The surface this binder covers is a mixed patch of helix and loop on an NADPH-dependent FMN reductase-like domain-containing protein from Actinomycetaceae. One helical stretch presents methionine, valine and alanine among mostly acidic neighbors, and nearby a loop carries a tyrosine between two glycines. The binder is a 63-residue minibinder that lays two helices across this patch. All structures and binding outcomes described here are computed predictions, not measurements.

Target sequence: MPRKYLFINASAKKDGSTVECGTALLEGLESEQIHLVDYRIGFFGQSFDDDEFDAVLEKMLAADVIVLGSPVYTETMSAAARTLLERLETHPRAEELSGREFAYFIQGYGPTRLAVESTTASVRNAVEPRGARFLGAASDMVELAELREAIDSQEAEASHE

Starting binder: SRIREEIERAQRKLVRFLIWNGRYMADDAGAAEEYKEWQRRKAAAYVQRLLERIARLEEEERR

A model of the two together, with the target as the first chain:
Amino acid sequence: MPRKYLFINASAKKDGSTVECGTALLEGLESEQIHLVDYRIGFFGQSFDDDEFDAVLEKMLAADVIVLGSPVYTETMSAAARTLLERLETHPRAEELSGREFAYFIQGYGPTRLAVESTTASVRNAVEPRGARFLGAASDMVELAELREAIDSQEAEASHE
Amino acid sequence: SRIREEIERAQRKLVRFLIWNGRYMADDAGAAEEYKEWQRRKAAAYVQRLLERIARLEEEERR
């Protein structure tokens, strides 16, 4: 059975460079794309009756591989990406991500080494303690191509096609 | 053949990357020149690796 991919767009733009990178990365794979700006997700510590984090979590649980893509906003990941990670870290169902795979990319014109390293660490720290496997991160076009090669290698191992 | 399929797969990766990289460099007006030069070298090395892979597969196919 082919593996199911979820691309989570953490950019404020649903038709910008972050989405273009995520679409290109997953070309030819069975994937779904969601945009965090379409969801009402309160910050960690907020309690809203119409909070939609659980809907995003259900999308993640329905996938085999989750790709989080963020632009560089103010020298780091977007607030949407950061909020997702903090909400995930404390969610009672986060352990259900065990066995899933995560990939990450940060997109911008010359992200600083600090931005790339610190945000990559944030993603790893949110998912690896939950039993998910981190496939890698990308911060430029060559690294994105190499990330796709890692995805393709896992797909070959998981598939009989 | 399986080797031919591998060659075609590597060729598709090369074409995909060249399109991506060409577009990215066209939109990179704000980046420092040193960053752009480093990216050009990094891209050239990646392309070289793919070309070498294709050449090796083509040699293997001829056996």

Each variant is compared with its parent, the best design so far, beginning with the starting binder.

The first variant combines F17→L in binder helix 1 with Y46→M in helix 2, and is predicted to destabilize the complex. In the parent, F17 rests on target M141, V142 and A145, while Y46 lies against target V142, A145 and E149 and hydrogen-bonds to E149. Both replacements are hydrophobic, but neither has a ring. The variant cannot be placed reliably, and neither substitution can be blamed alone.

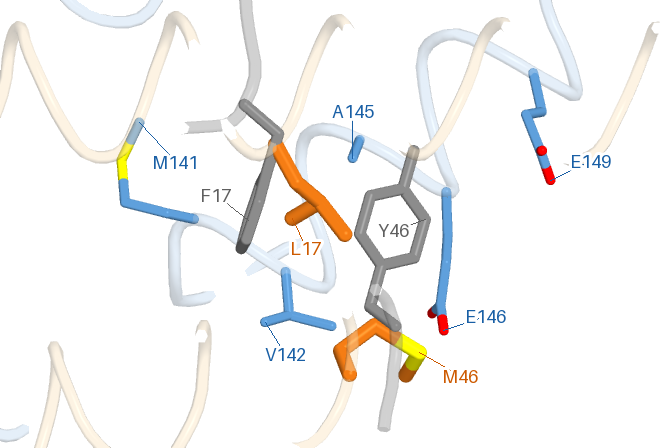
F17→L and Y46→M near target M141, V142, A145 and E149, with old side chains in gray, new ones in orange and target residues in blue. Throughout, dashed lines are the polar contacts of just the one model drawn; only those that persist from model to model count as bonds in the text.

Pairing Y24→Q in helix 1 with Y35→T in helix 2 is also predicted to destabilize the complex. Binder Y24 touches target M141 and hydrogen-bonds to the backbone of G108, and binder Y35 sits against target G110. Smaller polar side chains probably cover this loop less well, though their contacts are uncertain and their effects cannot be separated.

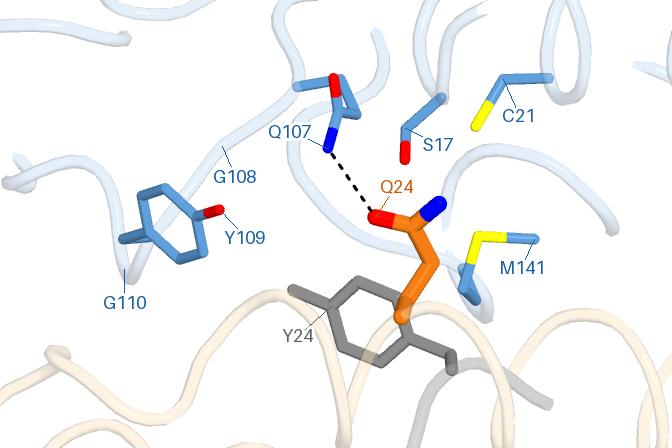
Y24→Q beside the target's Q107, G108, Y109 and M141.

D28→Y, at the end of helix 1, leaves predicted stability about the same, so it is not kept. The aspartate lies against target Y109, and so does the tyrosine, while binder W20 loses contact with target L144. Offering the target's ring an aromatic partner brings no evident net benefit.

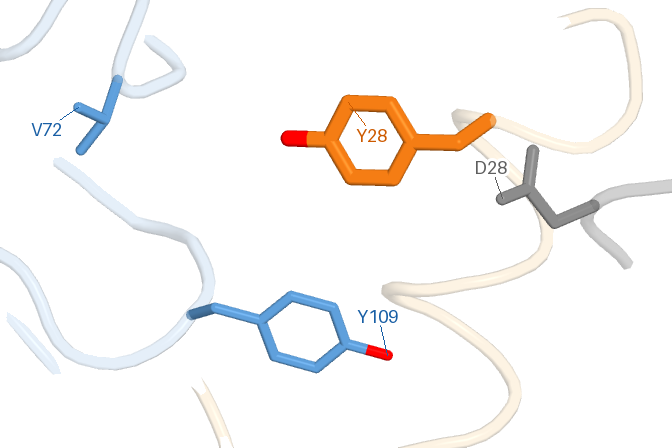
D28→Y near target V72 and Y109, with the old binder laid onto the new pose.

Y46→I, in helix 2, is predicted to destabilize the complex. Tyrosine offers a flat face to target V142 and A145 and a hydrogen bond to E149. Isoleucine is shorter, branches close to the backbone and has no hydroxyl. Its placement is unresolved, but hydrophobicity alone seems insufficient here.

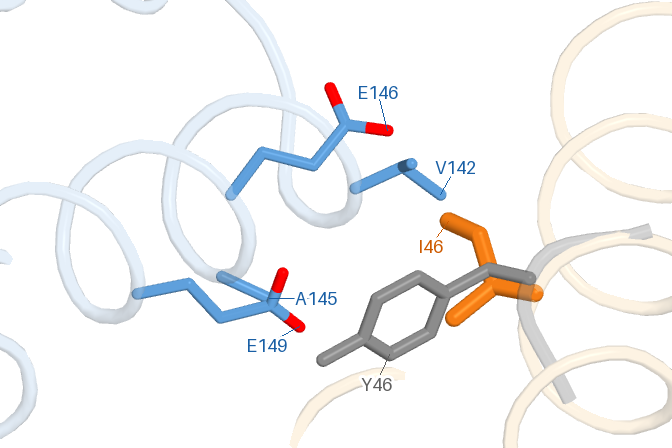
Y46→I laid onto the parent's pose, near target V142, A145, E146 and E149.

With D28→E, the modelled complex is about as stable as before. Glutamate keeps the negative charge that the parent holds against target Y109 and adds a methylene group. No dependable arrangement emerges to show where the longer side chain goes, and the parent is retained.

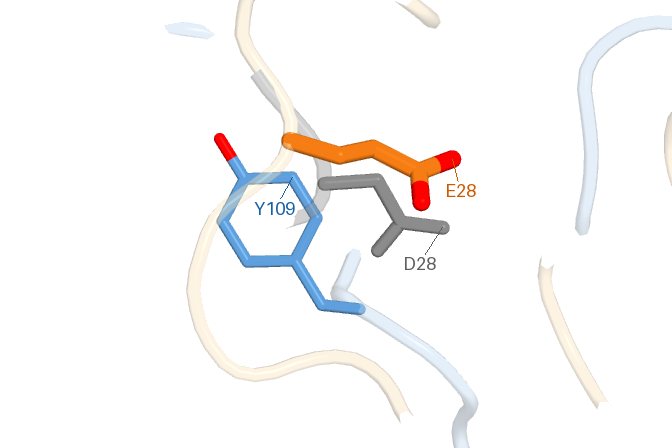
D28→E beside target Y109.

A less stable complex is predicted for Q39→D, in helix 2. The parent's glutamine touches target D140 and forms a hydrogen bond with it. An aspartate side chain cannot normally donate that bond, and it would bring one carboxylate toward another. Repulsion is a reasonable inference, although the variant's geometry is uncertain.

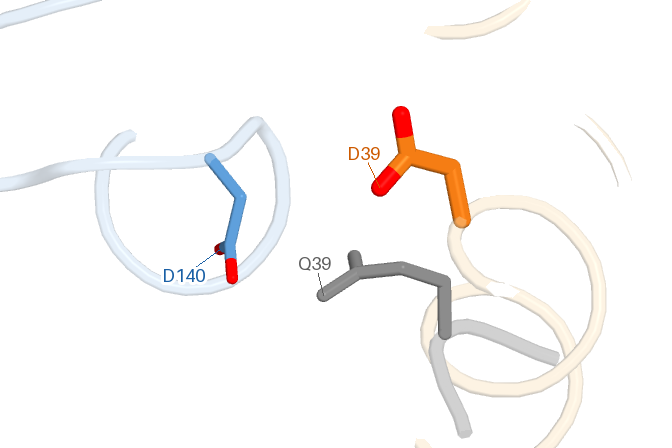
Q39→D beside target D140.

Y46→N is predicted to destabilize the complex. Asparagine can donate a hydrogen bond, but it may be too short to reach target E149 as tyrosine does, and it offers little nonpolar surface to V142 and A145. Without a reliable structure, this remains an argument from chemistry.

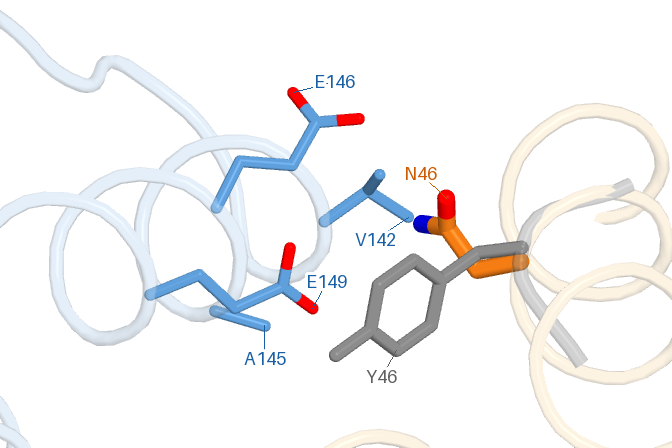
Y46→N superimposed on the parent's pose, with target V142, A145, E146 and E149.

R16→K, in helix 1, makes little difference to predicted stability and is not carried forward. The binder's arginine sits near target R148, which is also positive. Lysine preserves that charge, so any repulsion could persist, though the new contacts cannot be read with confidence.

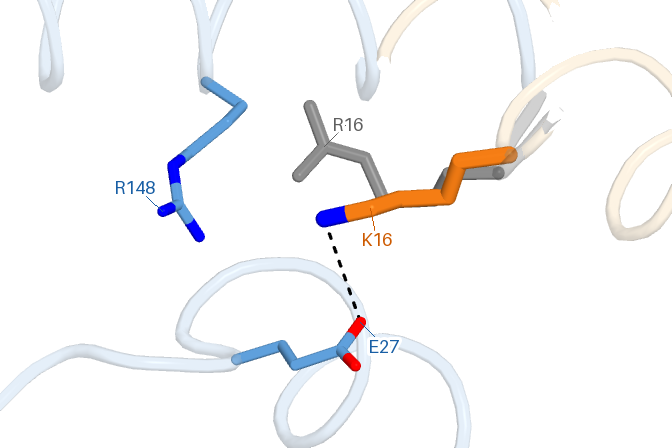
R16→K near target E27 and R148.

F17→Y is predicted neither to stabilize nor to destabilize the complex appreciably, and the parent stands. Tyrosine retains the ring with which phenylalanine covers target M141, V142 and A145. The added hydroxyl appears to be tolerated, although where it points is unclear.

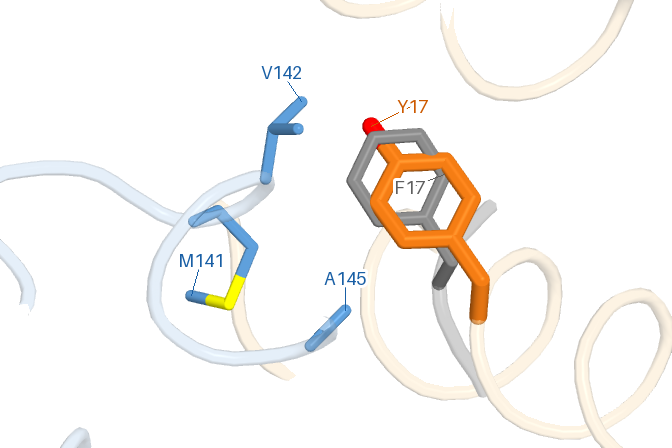
F17→Y with target M141, V142 and A145.

At the same position, F17→N is predicted to destabilize the complex. A small amide replaces the ring on the target's nonpolar M141, V142 and A145, and the binder has no well-defined placement. Comparison with tyrosine suggests that a polar group is acceptable here provided the ring remains.

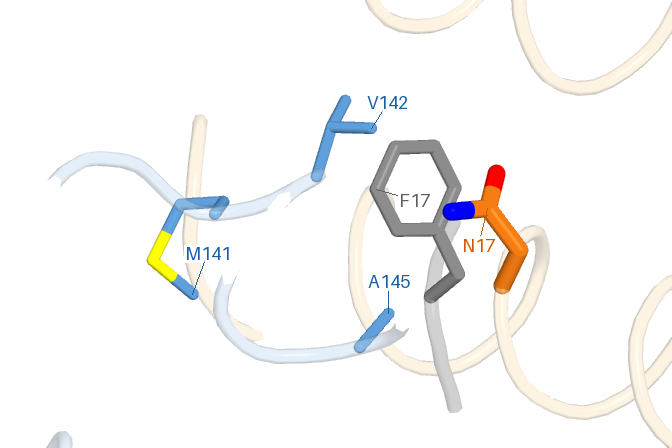
F17→N with target M141, V142 and A145.

Q39→R lowers the predicted stability of the complex. Arginine might seem a natural partner for target D140, exchanging glutamine's hydrogen bond for a salt bridge, but no trustworthy pose shows such a pairing. Since both charges fare worse than glutamine, the size and geometry of the neutral amide may be what suits this site.

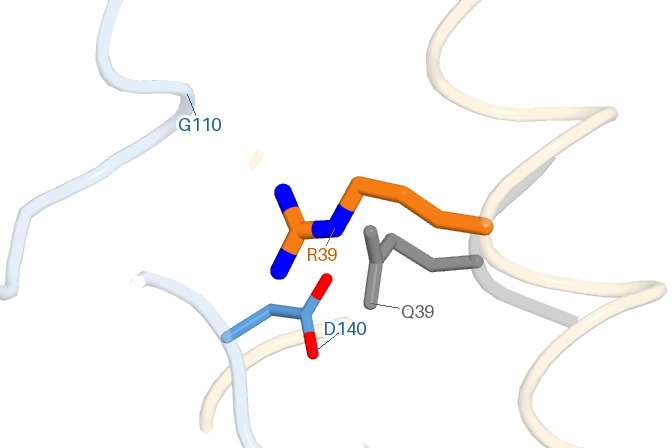
Q39→R near target G110 and D140.

A43→F, in helix 2, is predicted to destabilize the complex. The alanine only grazes target V142, so a larger hydrophobic group could in principle add packing. The variant's contacts are unresolved, but there may simply be no room for a ring. A light contact need not imply an empty pocket.

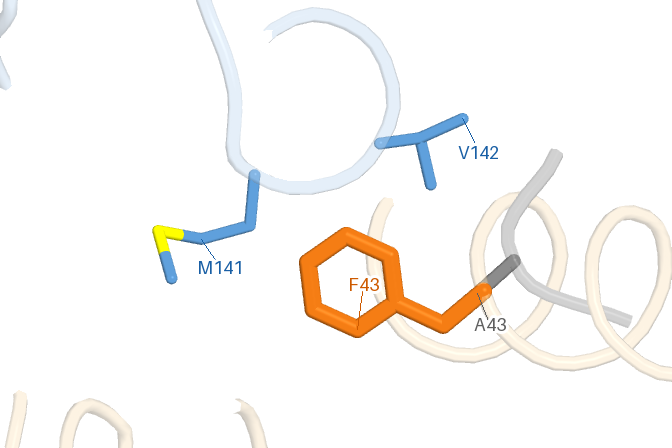
A43→F next to target M141 and V142.

For Y46→A, the prediction is a destabilized complex. A methyl group can hardly replace tyrosine's reach across target V142, A145 and E149, and no reliable placement is found. Together with isoleucine and asparagine, this suggests that the position benefits from a long aromatic side chain with a polar tip.

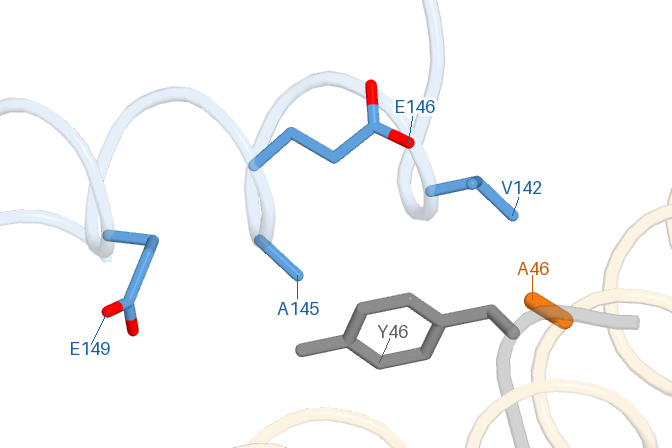
Y46→A overlaid on the parent's pose, beside target V142, A145, E146 and E149.

D28→A is predicted to stabilize the complex greatly, and this variant becomes the parent. Alanine touches target Y109 as aspartate does, but now binder Y24 and Y35 also gather against that ring. Binder W20 gains a hydrogen bond to target E27 and loses its contact with L144.

Recall that neither glutamate nor tyrosine helps at binder position 28. Tyrosine already removes the charge, so neutrality alone is unlikely to explain the gain. More plausibly, a side chain that is both small and nonpolar lets target Y109 settle among the binder's aromatic residues.

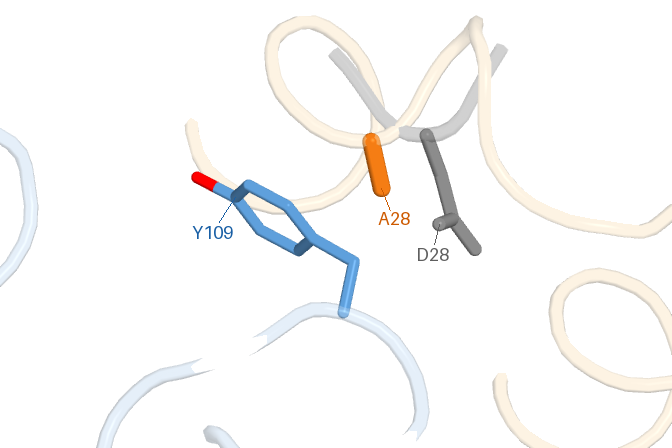
D28→A beside target Y109.

On this new parent, F17→W is predicted to destabilize the complex severely. Phenylalanine spans target M141, V142 and A145, whereas tryptophan keeps only V142. A salt bridge appears between binder K13 and target D152, but evidently does not compensate. The larger ring system seems to fit this patch poorly, covering less of it despite having more surface to offer.

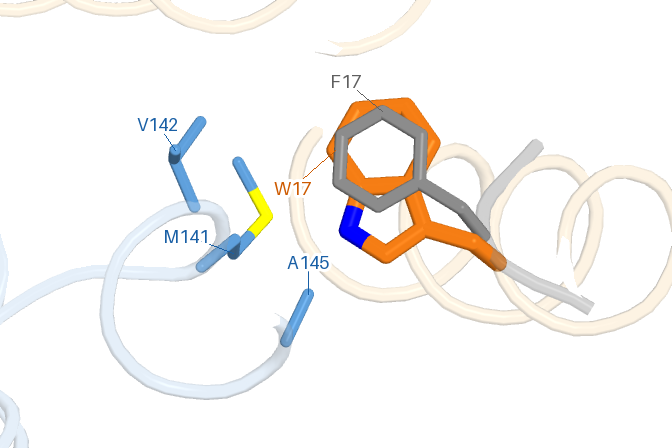
F17→W with target M141, V142 and A145.

A large loss of predicted stability follows Y24→V. In the parent, this helix 1 tyrosine lies against both target Y109 and M141, linking the loop to the helical patch. Short, branched valine probably cannot span that distance, and it is also less suited to a helix. Its own contacts cannot be assigned reliably.

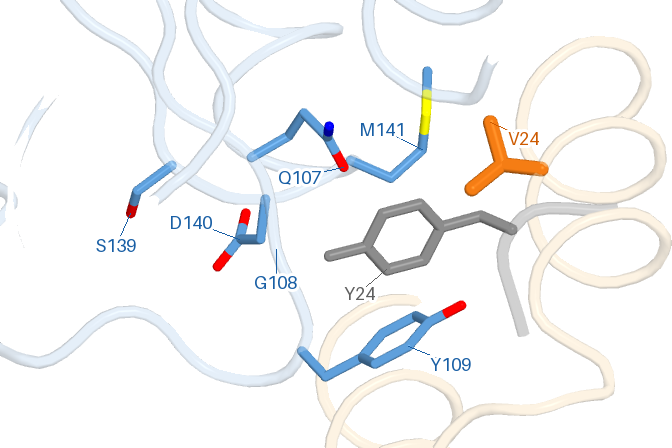
Y24→V among target Q107, G108, Y109 and M141.

W20→L, in helix 1, is predicted to stabilize the complex and is carried forward. Leucine keeps tryptophan's contacts with target A24 and M141 but gives up the hydrogen bond to target E27. Binder R16 now lies against target A24 and E27 and hydrogen-bonds to the backbone of that alanine. Binder D27 is no longer close to the like charge of target E20, while binder F17 loses contact with A145. The smaller side chain may let the helix seat more comfortably, which would outweigh the lost hydrogen bond.

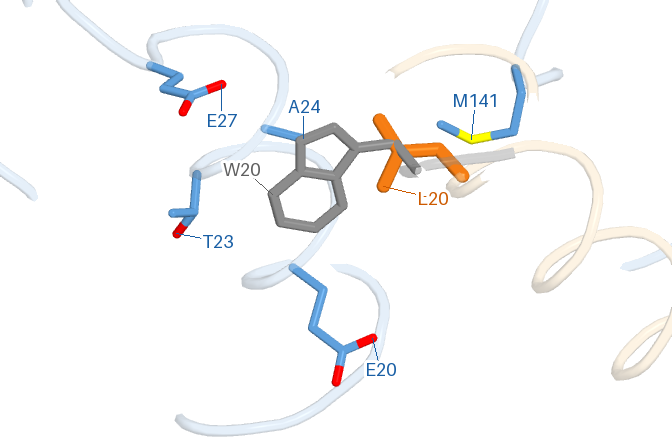
W20→L near target E20, A24, E27 and M141.

Together, the helix 1 substitutions K13→A and D27→K are predicted to stabilize the complex, and both enter the parent. Binder K13 only brushes target E149 and D152, whereas alanine rests against E149. At binder position 27, aspartate's contact with target Y109 gives way to a salt bridge from lysine to target E20.

Elsewhere, binder Y24 gains contact with target C21 and a hydrogen bond to Q107, and binder R2 meets target H160. Binder R16 loses its contacts with target A24 and E27. Reversing the charge near an acidic residue is an appealing explanation, but neither substitution is tested alone, so the credit belongs to the pair.

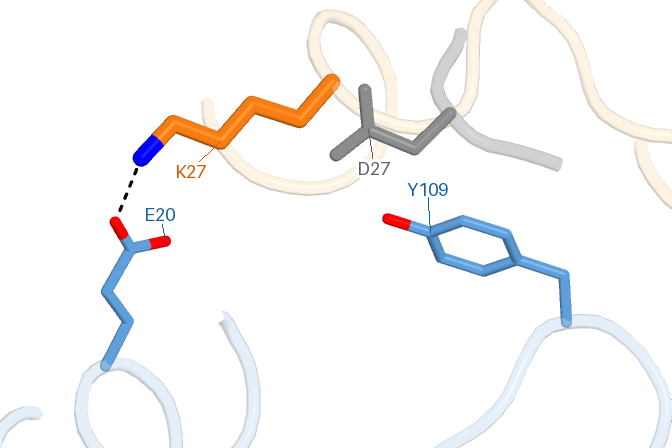
D27→K with target E20 and Y109.

Y35→S, in helix 2, is predicted to destabilize the complex sharply. Tyrosine covers target Y109 and G110, which serine scarcely reaches. Binder Y24 also loses its packing against target C21 and Q107, including the hydrogen bond to Q107. The two binder tyrosines therefore appear to work together, with one helping to hold the other in position.

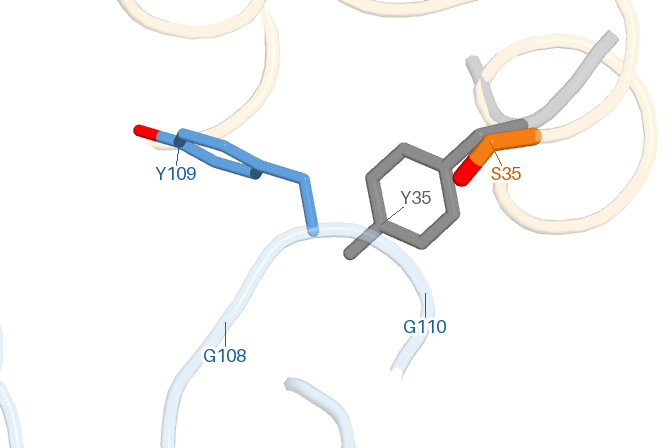
Y35→S beside target G108, Y109 and G110.

The best design overall carries K13→A, W20→L, D27→K and D28→A. It is predicted to form a far more stable complex than the starting binder, and its interface is modelled with confidence.

Final binder: SRIREEIERAQRALVRFLILNGRYMAKAAGAAEEYKEWQRRKAAAYVQRLLERIARLEEEERR

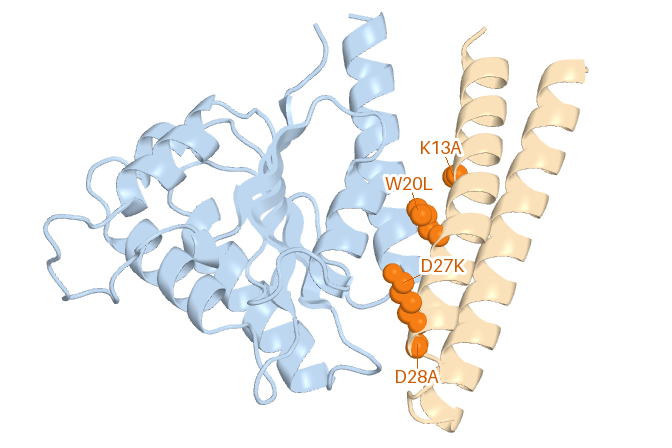
The whole final complex, with the target in pale blue, the binder in pale orange and side chains that differ from the start as orange spheres.

The predictions favor a binder that brings well-fitted aromatic rings to two neighboring sites. On the target's helical patch, binder F17 covers M141 and V142, with tyrosine a tolerated alternative, and binder Y46 extends from V142 and A145 to a hydrogen bond with E149. At the target's loop, binder Y24 and Y35 surround Y109, assisted by a small nonpolar residue at position 28. Leucine is preferred to tryptophan at binder position 20, facing target A24.

Around this core, the favored design meets acidic target residues with positive charges: binder K27 pairs with E20, K42 with D140 and E143, R49 with E146, and R53 with E149. Of these, only position 27 is varied, and its lysine is favored in company with alanine at 13. Charge matching has limits, since neutral glutamine at binder position 39 fares better than arginine or aspartate opposite target D140. The predictions argue against removing the rings at binder positions 17, 24, 35 and 46, against an acid or a bulky ring in place of alanine at 28, and against enlarging position 17 to tryptophan or position 43 to phenylalanine.